# Changing a nanobody against a cupin from Jiulongibacter sediminis

The target is a cupin from Jiulongibacter sediminis.

Target sequence: MKNLNEIQFDSEKPSVNIIEKTDKSNYLAIGLLNKQVLTKHKTSFKTILTVLKGKILFKIGLKKIELKSLQVFEIPINEEHEVIGLDSENIFILFQEKQ

Starting nanobody, numbered sequentially along the chain: QVQLVESGGGLVQAGGSLRLSCAASGSISDLLQVGWYRQAPGKQRELVAVIFFGEITFYADSVEGRSTISSDNAKNTVYLQLSSLKPEDTAVYYCNAVLSKGISPSDRYDYWGQGTQVTVSS

Backbone model:
């Protein structure tokens, strides 16, 4: 059993954690404090983002999308994006298919 | 055990550039993250840059726009390119790698290099 409540937030950088990694998939948990930014290069993998705690701002191109707990979003392949924590503590998970 | 060997430090004039290298004894694709920290005399160690899974980069405000972190999985090496160097960048630069087996803090293992001196003259 893996408990995502055990992830540690970091005041200097985003908290990035492995839930599971295989040859075919990446499953990650990300923790962001308020105003922390996860800046990411585009990904060539289909990625599903799910918010578990708090609220985040998802920026892609000219779009700004607020996502809160229990909301799910598919990140378009090869589009540059960033994620900003809006609550004091925010947790979301990423599932990526590597085919 | 992961062993880290830094290289590329030295003396450089202000405005110049350096590329620091961190060679790992094992596959860097198995590491959660590889990062660079620095410590100037009389100051606390501070984050410079980190790369997660060889893909996601993050930079401290003090070096944003003047640094690039990258990885070469074939050589198991992470690079930090520093440009537009200032005397304030003078410090010992340490490579850090994190191996993670799970979510709990007890499943994380930190490894540190010996450090490489960067000195920027005015």
């Amino acid at each position: 059993m893996k408990n995502l409540n055990e992830i540690q937030f970091d005041s200097e950088k985003p908290s990035v954690n492995i839930i599971e990694k295989t040859d075919k998939s990446n499953y990650l948990a990300i923790g962001l404090l308020n105003k922390q930014v996860l800046t990411k290069h585009k990904t060539s993998f289909k990625t599903i983002l799910t918010v578990l705690k708090g609220k985040i701002l998802f920026k892609i191109g000219l779009k700004k999308i607020e996502l809160k707990s229990l909301q799910v979003f598919e990140i378009p392949i090869n589009e540059e994006h960033e994620v900003i924590g809006l609550d004091s503590e925010n947790i979301f998970i990423l599932f990526q298919e590597k085919q | 055990q992961v062993q880290l060997v830094e290289s590329g430090g030295g003396l450089v004039q202000a405005g110049g550039s350096l590329r620091l290298s961190c060679a790992a004894s094992g596959s860097i694709s198995d590491l959660l993250q590889v990062g660079w920290y620095r410590q100037a005399p009389g100051k606390q160690r501070e984050l410079v840059a980190v790369i997660f899974f060889g893909e996601i980069t993050f930079y401290a405000d003090s070096v944003e726009g003047r640094s690039t972190i990258s990885s070469d999985n074939a050589k198991n090496t992470v690079y930090l390119q520093l440009s537009s160097l200032k005397p304030e960048d003078t410090a010992v630069y340490y490579c850090n790698a994190v191996l993670s087996k799970g979510i709990s803090p007890s499943d994380r293992y930190d490894y540190w290099g010996q450090g490489t001196q960067v000195t920027v003259s005015s």

The structures and effects on binding described here are a model's predictions, presumably reasonable, and none has been measured.

## F53L

The starting design is the first template. Its F53, in CDR2, lies against a hydrophobic patch formed by the target's V16, I18 and L28. With leucine there, the variant comes out ahead in the prediction and becomes the template. L53 keeps I18 and L28 but gives up V16. A branched aliphatic side chain may fit this patch more comfortably than a rigid ring, even though it covers less.

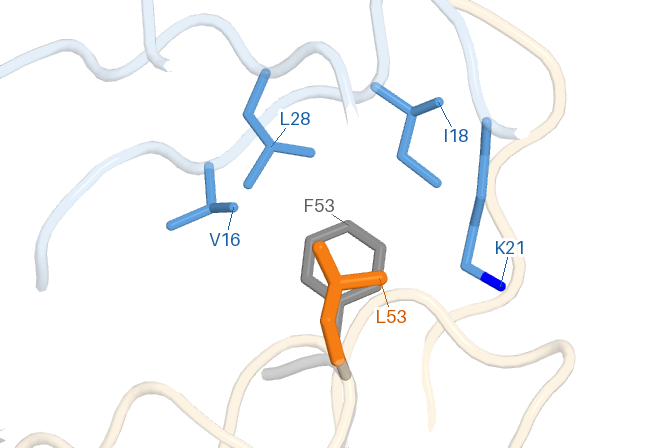
F53L beside target V16, I18, K21 and L28, with the old side chain gray, the new one orange and the target's residues blue. The close-ups each come from a single predicted structure, whose polar contacts are dashed; the text goes by what most predictions agree on, which may be fewer bonds.

## L32P

In CDR1, L32 rests on the same patch, at target V16 and I18. Proline is predicted to be harmful, so leucine stays. P32 reaches only I18, and the framework's L47 loses its contact and backbone hydrogen bond with target E12. Proline is short and constrains the backbone, so it probably both covers the patch less well and disturbs the loop.

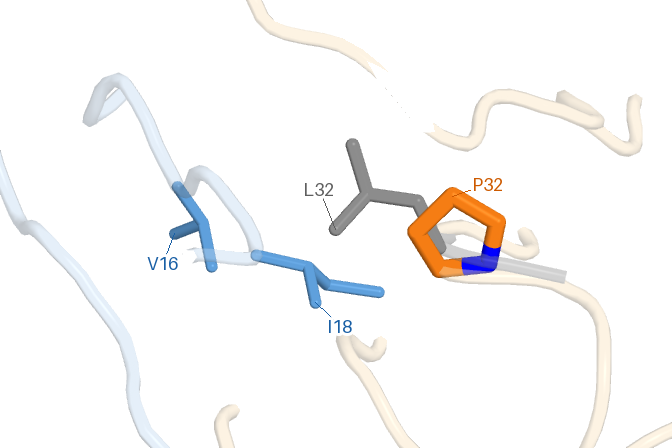
L32P with target V16 and I18.

## S100N

S100, in CDR3, has no consistent contact with the target. The asparagine variant comes out behind the template in the prediction. N100 just grazes target I18, and the contacts offer little explanation. Possibly a larger polar group is awkward at the edge of a hydrophobic surface.

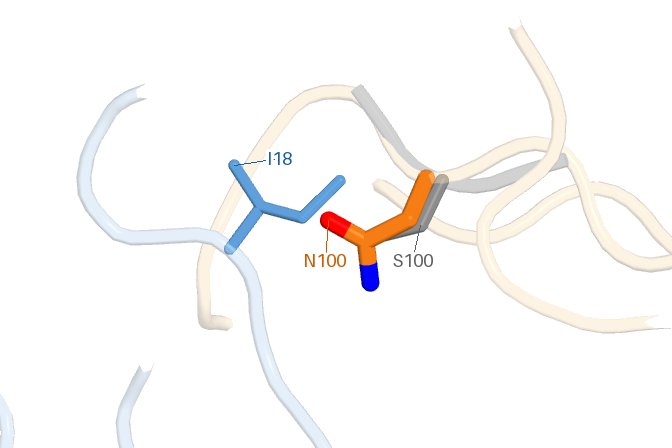
S100N with target I18.

## Q33P

Q33 of CDR1 only brushes the target's K13. Replacing it with proline is predicted to destabilize the complex, and the change is dropped. P33 does sit more firmly against K13, and target K21 gains a hydrogen bond involving the backbone at binder S29 and a salt bridge to binder D30. However, the nanobody's L53 comes away from target I18. That loss, or strain from the proline, may outweigh the new contacts.

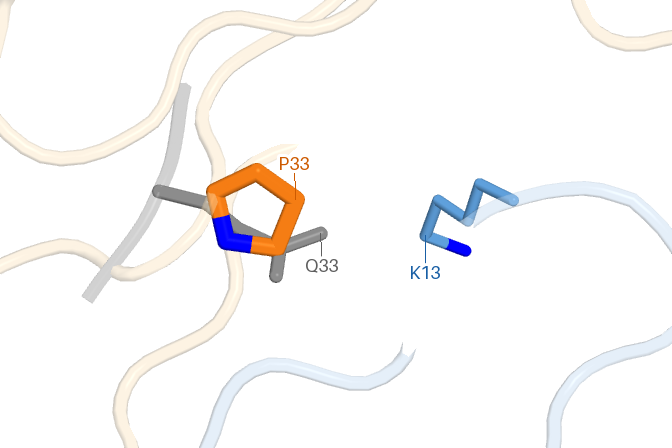
Q33P with target K13.

## E55G

E55, in CDR2, makes glancing contact with target T43 and F45. Removing its side chain is predicted to be helpful, and this variant takes over as the template.

G55 itself only skims target H41 and K42, but its surroundings rearrange. Binder G54 makes a backbone hydrogen bond to target Q96, L53 reaches target N26, and D30 forms a salt bridge with target K21. In the framework, Y37 loses a hydrogen bond to target K13, and L47 loses its backbone bond to target E12. Glycine probably lets CDR2 turn tightly and settle against the target, a gain that seems to exceed the framework's losses.

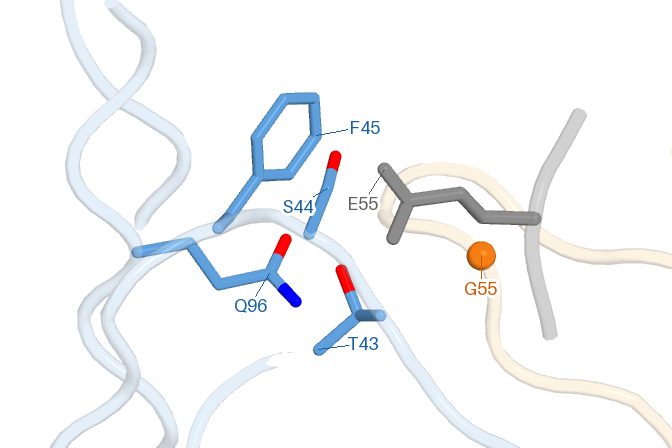
E55G with target T43, S44, F45 and Q96.

## F58Y

The ring of F58, in CDR2, lies against target K13, P14 and T39. Adding a hydroxyl is predicted to be harmless but brings no advantage, so the template keeps phenylalanine. Y58 holds the same partners and also meets target V37. The ring, which both residues share, seems to do the work.

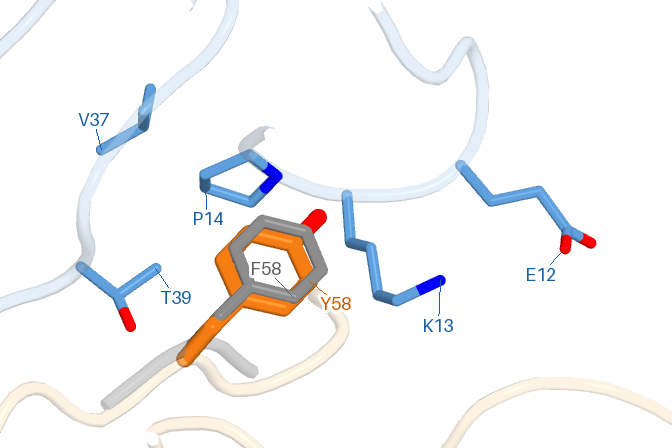
F58Y with target E12, K13, P14, V37 and T39.

## T57I

Next door, T57 makes a backbone hydrogen bond to the target's T39. Isoleucine is predicted to stabilize the complex and is carried forward into the template. I57 bonds to T39 main chain to main chain, and its side chain lies against target H41, a contact that binder I56 gives up. Like threonine, isoleucine branches at the beta carbon and suits an extended backbone, but it likely offers the histidine ring a better nonpolar surface.

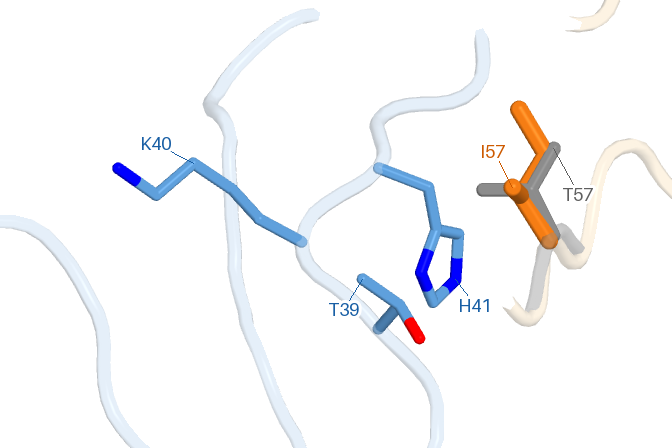
T57I with target T39, K40 and H41.

## F58R

In the present template, the nanobody's F58 touches target K13, P14 and V37. With arginine in its place, the variant comes out far behind in the prediction. R58 retains only P14. Binder I57 also leaves target H41 and S29 loses its bond to target K21, although I103 picks up target K2. Since tyrosine is tolerated here, the likely problem is trading an aromatic ring for a flexible chain, with a positive charge that may be unwelcome near K13.

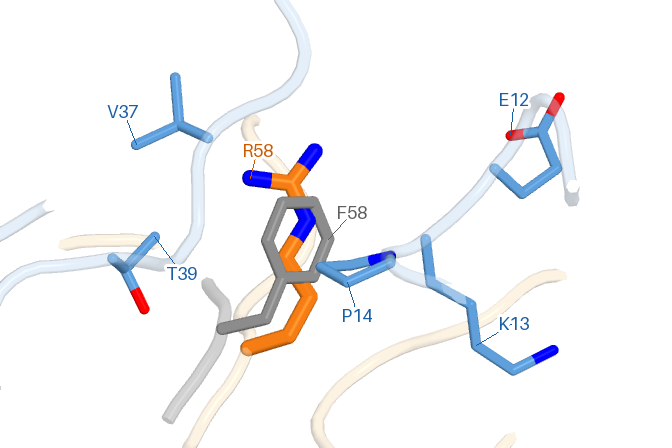
F58R with target E12, K13, P14, V37 and T39.

## F52V

F52, also in CDR2, sits against the target's V16. Shrinking it to valine is predicted to destabilize the complex severely. V52 still touches V16, but binder F58 loses target V37, and I103 in CDR3 loses target I7 while gaining K2. These shifts at a distance suggest that the ring fills space that keeps the nanobody properly seated.

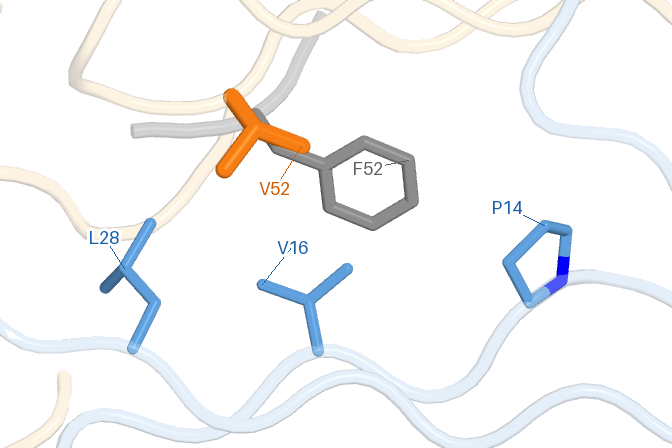
F52V with target P14, V16 and L28.

## S104R

S104, in CDR3, is in marginal contact with target E6. The arginine variant comes out level in the prediction and is not kept. R104 lies along E6 without forming a salt bridge, while binder I103 trades target I7 for K2, N3 and L4. This edge of the interface appears able to rearrange with little net effect, and an opposite charge nearby is no guarantee of a gain.

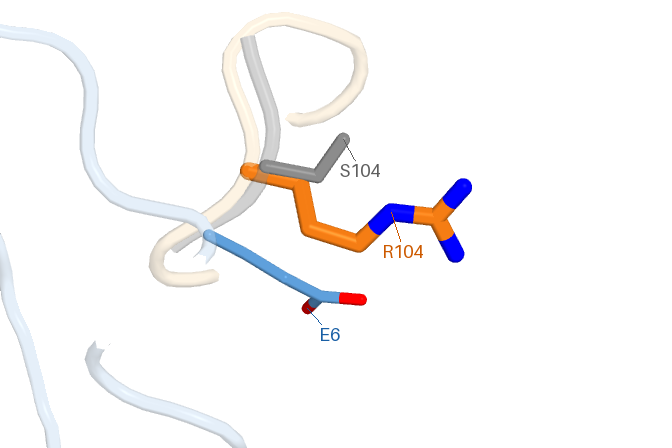
S104R with target E6.

## D30N

D30 of CDR1 forms a salt bridge with the target's K21. Its neutral counterpart, asparagine, is predicted to be harmless, and the template is unchanged. N30 hydrogen bonds to the same lysine. Either that bond is an adequate substitute or the charge pair contributes little, as is common when water can compete.

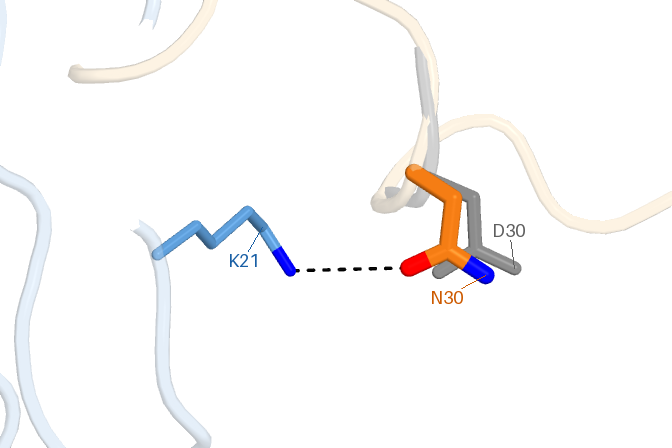
D30N with target K21.

## G55Y

The nanobody's G55 passes lightly by target H41 and K42. Tyrosine here is predicted to be harmful. Y55 makes substantial contact with target H41, T43 and Q96, including a hydrogen bond to Q96. Meanwhile, binder L53 lifts off target I18 and N26, and D30 loses its salt bridge to target K21. The ring seems to win its own contacts by pushing the loop out of a better position.

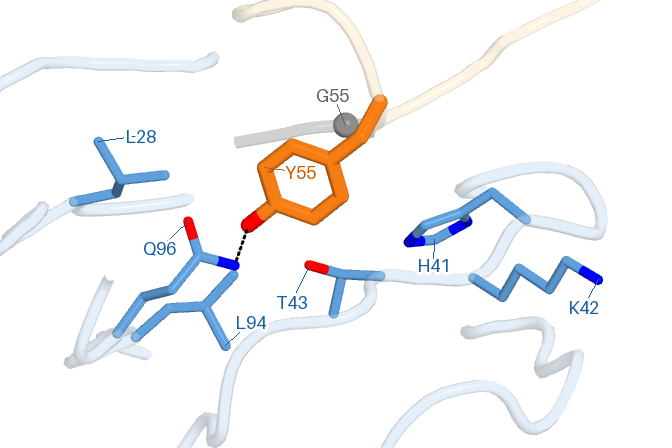
G55Y with target L28, H41, K42, T43, L94 and Q96.

## G55V

The same glycine, with its faint contacts to target H41 and K42, now becomes valine. This variant falls far behind the template in the prediction. V55 hardly reaches H41, and the interactions that arrived with glycine disappear: binder D30 with target K21, L53 with N26, and G54 with Q96. Beta-branched residues are poorly suited to the backbone angles that glycine can adopt in tight turns, which could explain why valine fares worse than the larger tyrosine.

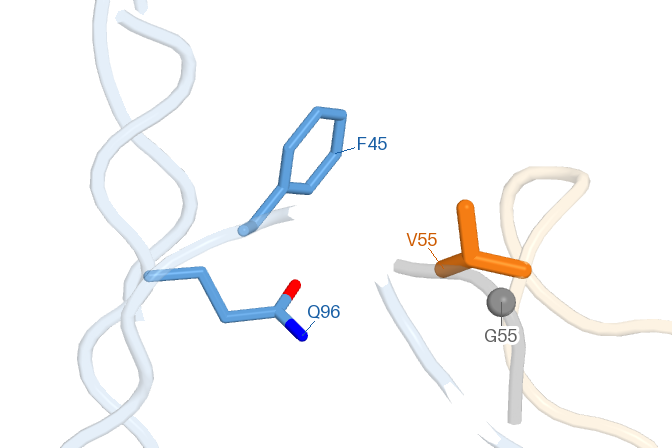
G55V with target F45 and Q96.

## I57V

Binder I57 pairs its backbone with that of target T39 and leans on H41. Trimming it to valine makes no appreciable difference in the prediction, so isoleucine remains. V57 preserves both interactions and also rests against T39. A compact, nonpolar, beta-branched side chain appears to be enough.

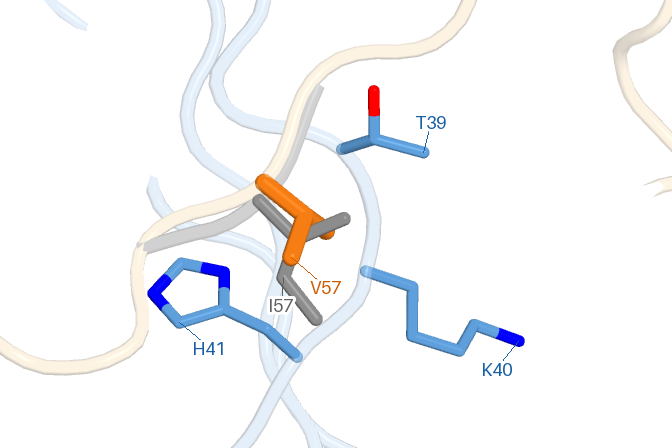
I57V with target T39, K40 and H41.

## D30E

This change lengthens the nanobody's D30, the salt-bridge partner of target K21, while keeping its charge. Glutamate is predicted to be harmless, with no gain to carry forward. E30 only grazes the lysine, and the salt bridge is gone. Together with the asparagine variant, this suggests that the bridge adds little to the predicted binding.

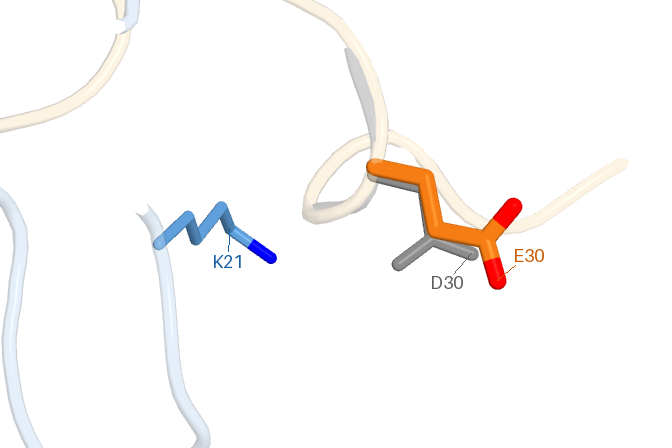
D30E with target K21.

## F52L

F52, the CDR2 ring against target V16, is now replaced by leucine, which is closer to it in size than valine is. The change is predicted to be very harmful. L52 still meets V16, and binder Q33 and I56 gain contacts with target K13 and H41, respectively. But binder S29 loses its bond to target K21, and L53 leaves target N26. Both aliphatic replacements keep V16 and still fare badly, so the bulk or flat shape of the ring probably matters for supporting the loops.

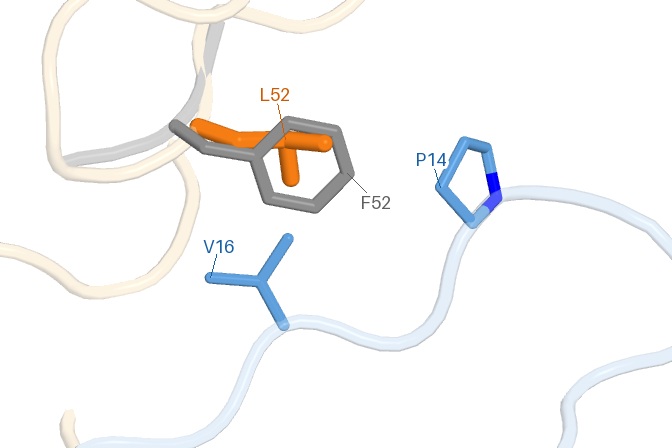
F52L with target P14 and V16.

## I103M

I103, in CDR3, nestles against target E6, I7 and I19. Methionine leaves the variant on a par with the template in the prediction and is not adopted. M103 keeps I19 but exchanges the others for target K2 and L4, and binder S29 loses its bond to target K21. The region near the target's N-terminus seems to accept a hydrophobic side chain in more than one arrangement.

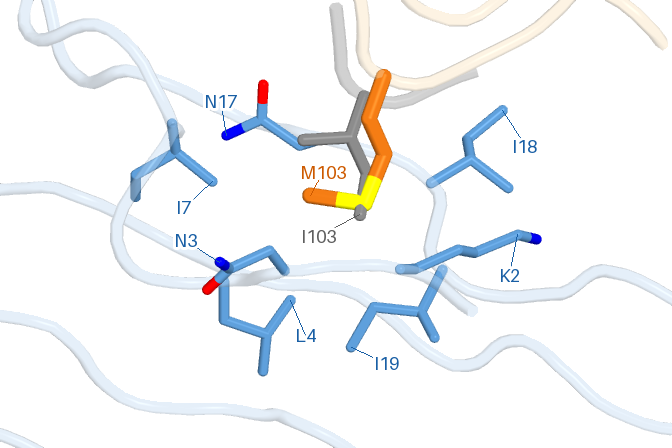
I103M with target K2, N3, L4, I7, N17, I18 and I19.

## G55N

Binder G55, still only skirting target H41 and K42, is changed to asparagine, a common stand-in for glycine in turns. The prediction puts this variant behind the template. N55 brushes target H41, K42, T43 and F45 without engaging any firmly, and binder F58 loses target V37. Glutamate, tyrosine, valine and asparagine all trail glycine, which suggests that the loop sits best with no side chain here.

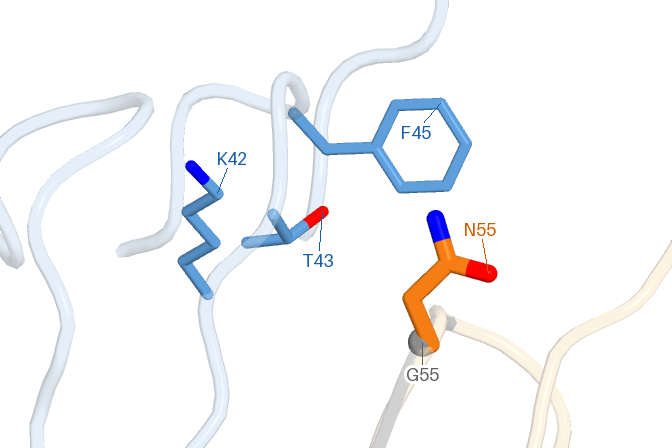
G55N with target K42, T43 and F45.

## I57Y

I57 of CDR2, with its backbone bond to target T39 and its side chain on H41, is enlarged to tyrosine. This is predicted to destabilize the complex greatly. Y57 loses both interactions and only just reaches T39. Binder Y59 also loses its backbone hydrogen bond to T39, F58 leaves target V37, and I103 leaves target I7. The ring is probably too large for a site that suits isoleucine and valine, and pries this stretch of CDR2 away.

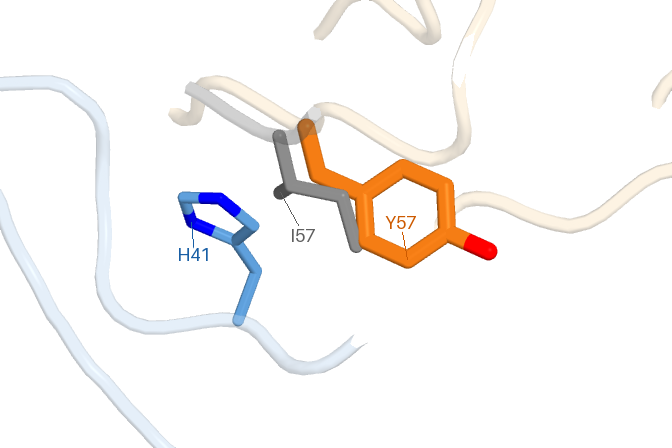
I57Y with target H41.

## The resulting design

The best design of the run combines F53L, E55G and T57I, all in CDR2. It comes out far ahead of the starting nanobody in the prediction, and its interface is modelled with confidence.

Final sequence: QVQLVESGGGLVQAGGSLRLSCAASGSISDLLQVGWYRQAPGKQRELVAVIFLGGIIFYADSVEGRSTISSDNAKNTVYLQLSSLKPEDTAVYYCNAVLSKGISPSDRYDYWGQGTQVTVSS

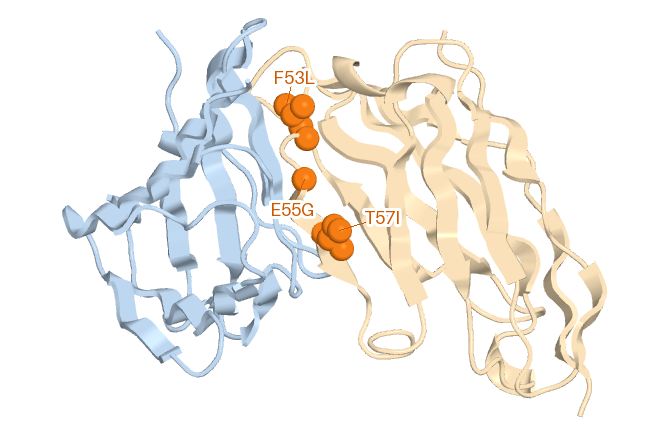
The whole final complex, with the target pale blue, the nanobody pale orange and the side chains that differ from the start as orange spheres.

## What this target wants from a binder

The predictions favor hydrophobic cover for the target's V16, I18 and L28, supplied by the nanobody's L32, F52 and L53. The demands are specific to each position: 52 does much better with phenylalanine than with smaller aliphatic residues, whereas 53 prefers leucine to phenylalanine.

Along the rest of CDR2, they favor glycine at 55, which seems to let the loop settle with binder G54 bonded to target Q96. Position 57 is best filled by isoleucine or valine, resting on target H41 while the backbone pairs with T39. Position 58 calls for an aromatic ring, phenylalanine or tyrosine, against target K13, P14 and V37.

The edges look more forgiving. Binder position 30 accepts aspartate, asparagine or glutamate near target K21, 103 takes isoleucine or methionine against target I19, and 104 takes serine or arginine. Binder P105 and R108 also touch the target, at Q8 and the V16 backbone, but no variant tests them.

The predictions argue against proline at binder positions 32 and 33, asparagine at 100, tyrosine at 57, arginine at 58 and every side chain tried at 55, especially valine. They also give little reason to pursue extra contacts for their own sake, since several variants gain some and still come out level or behind.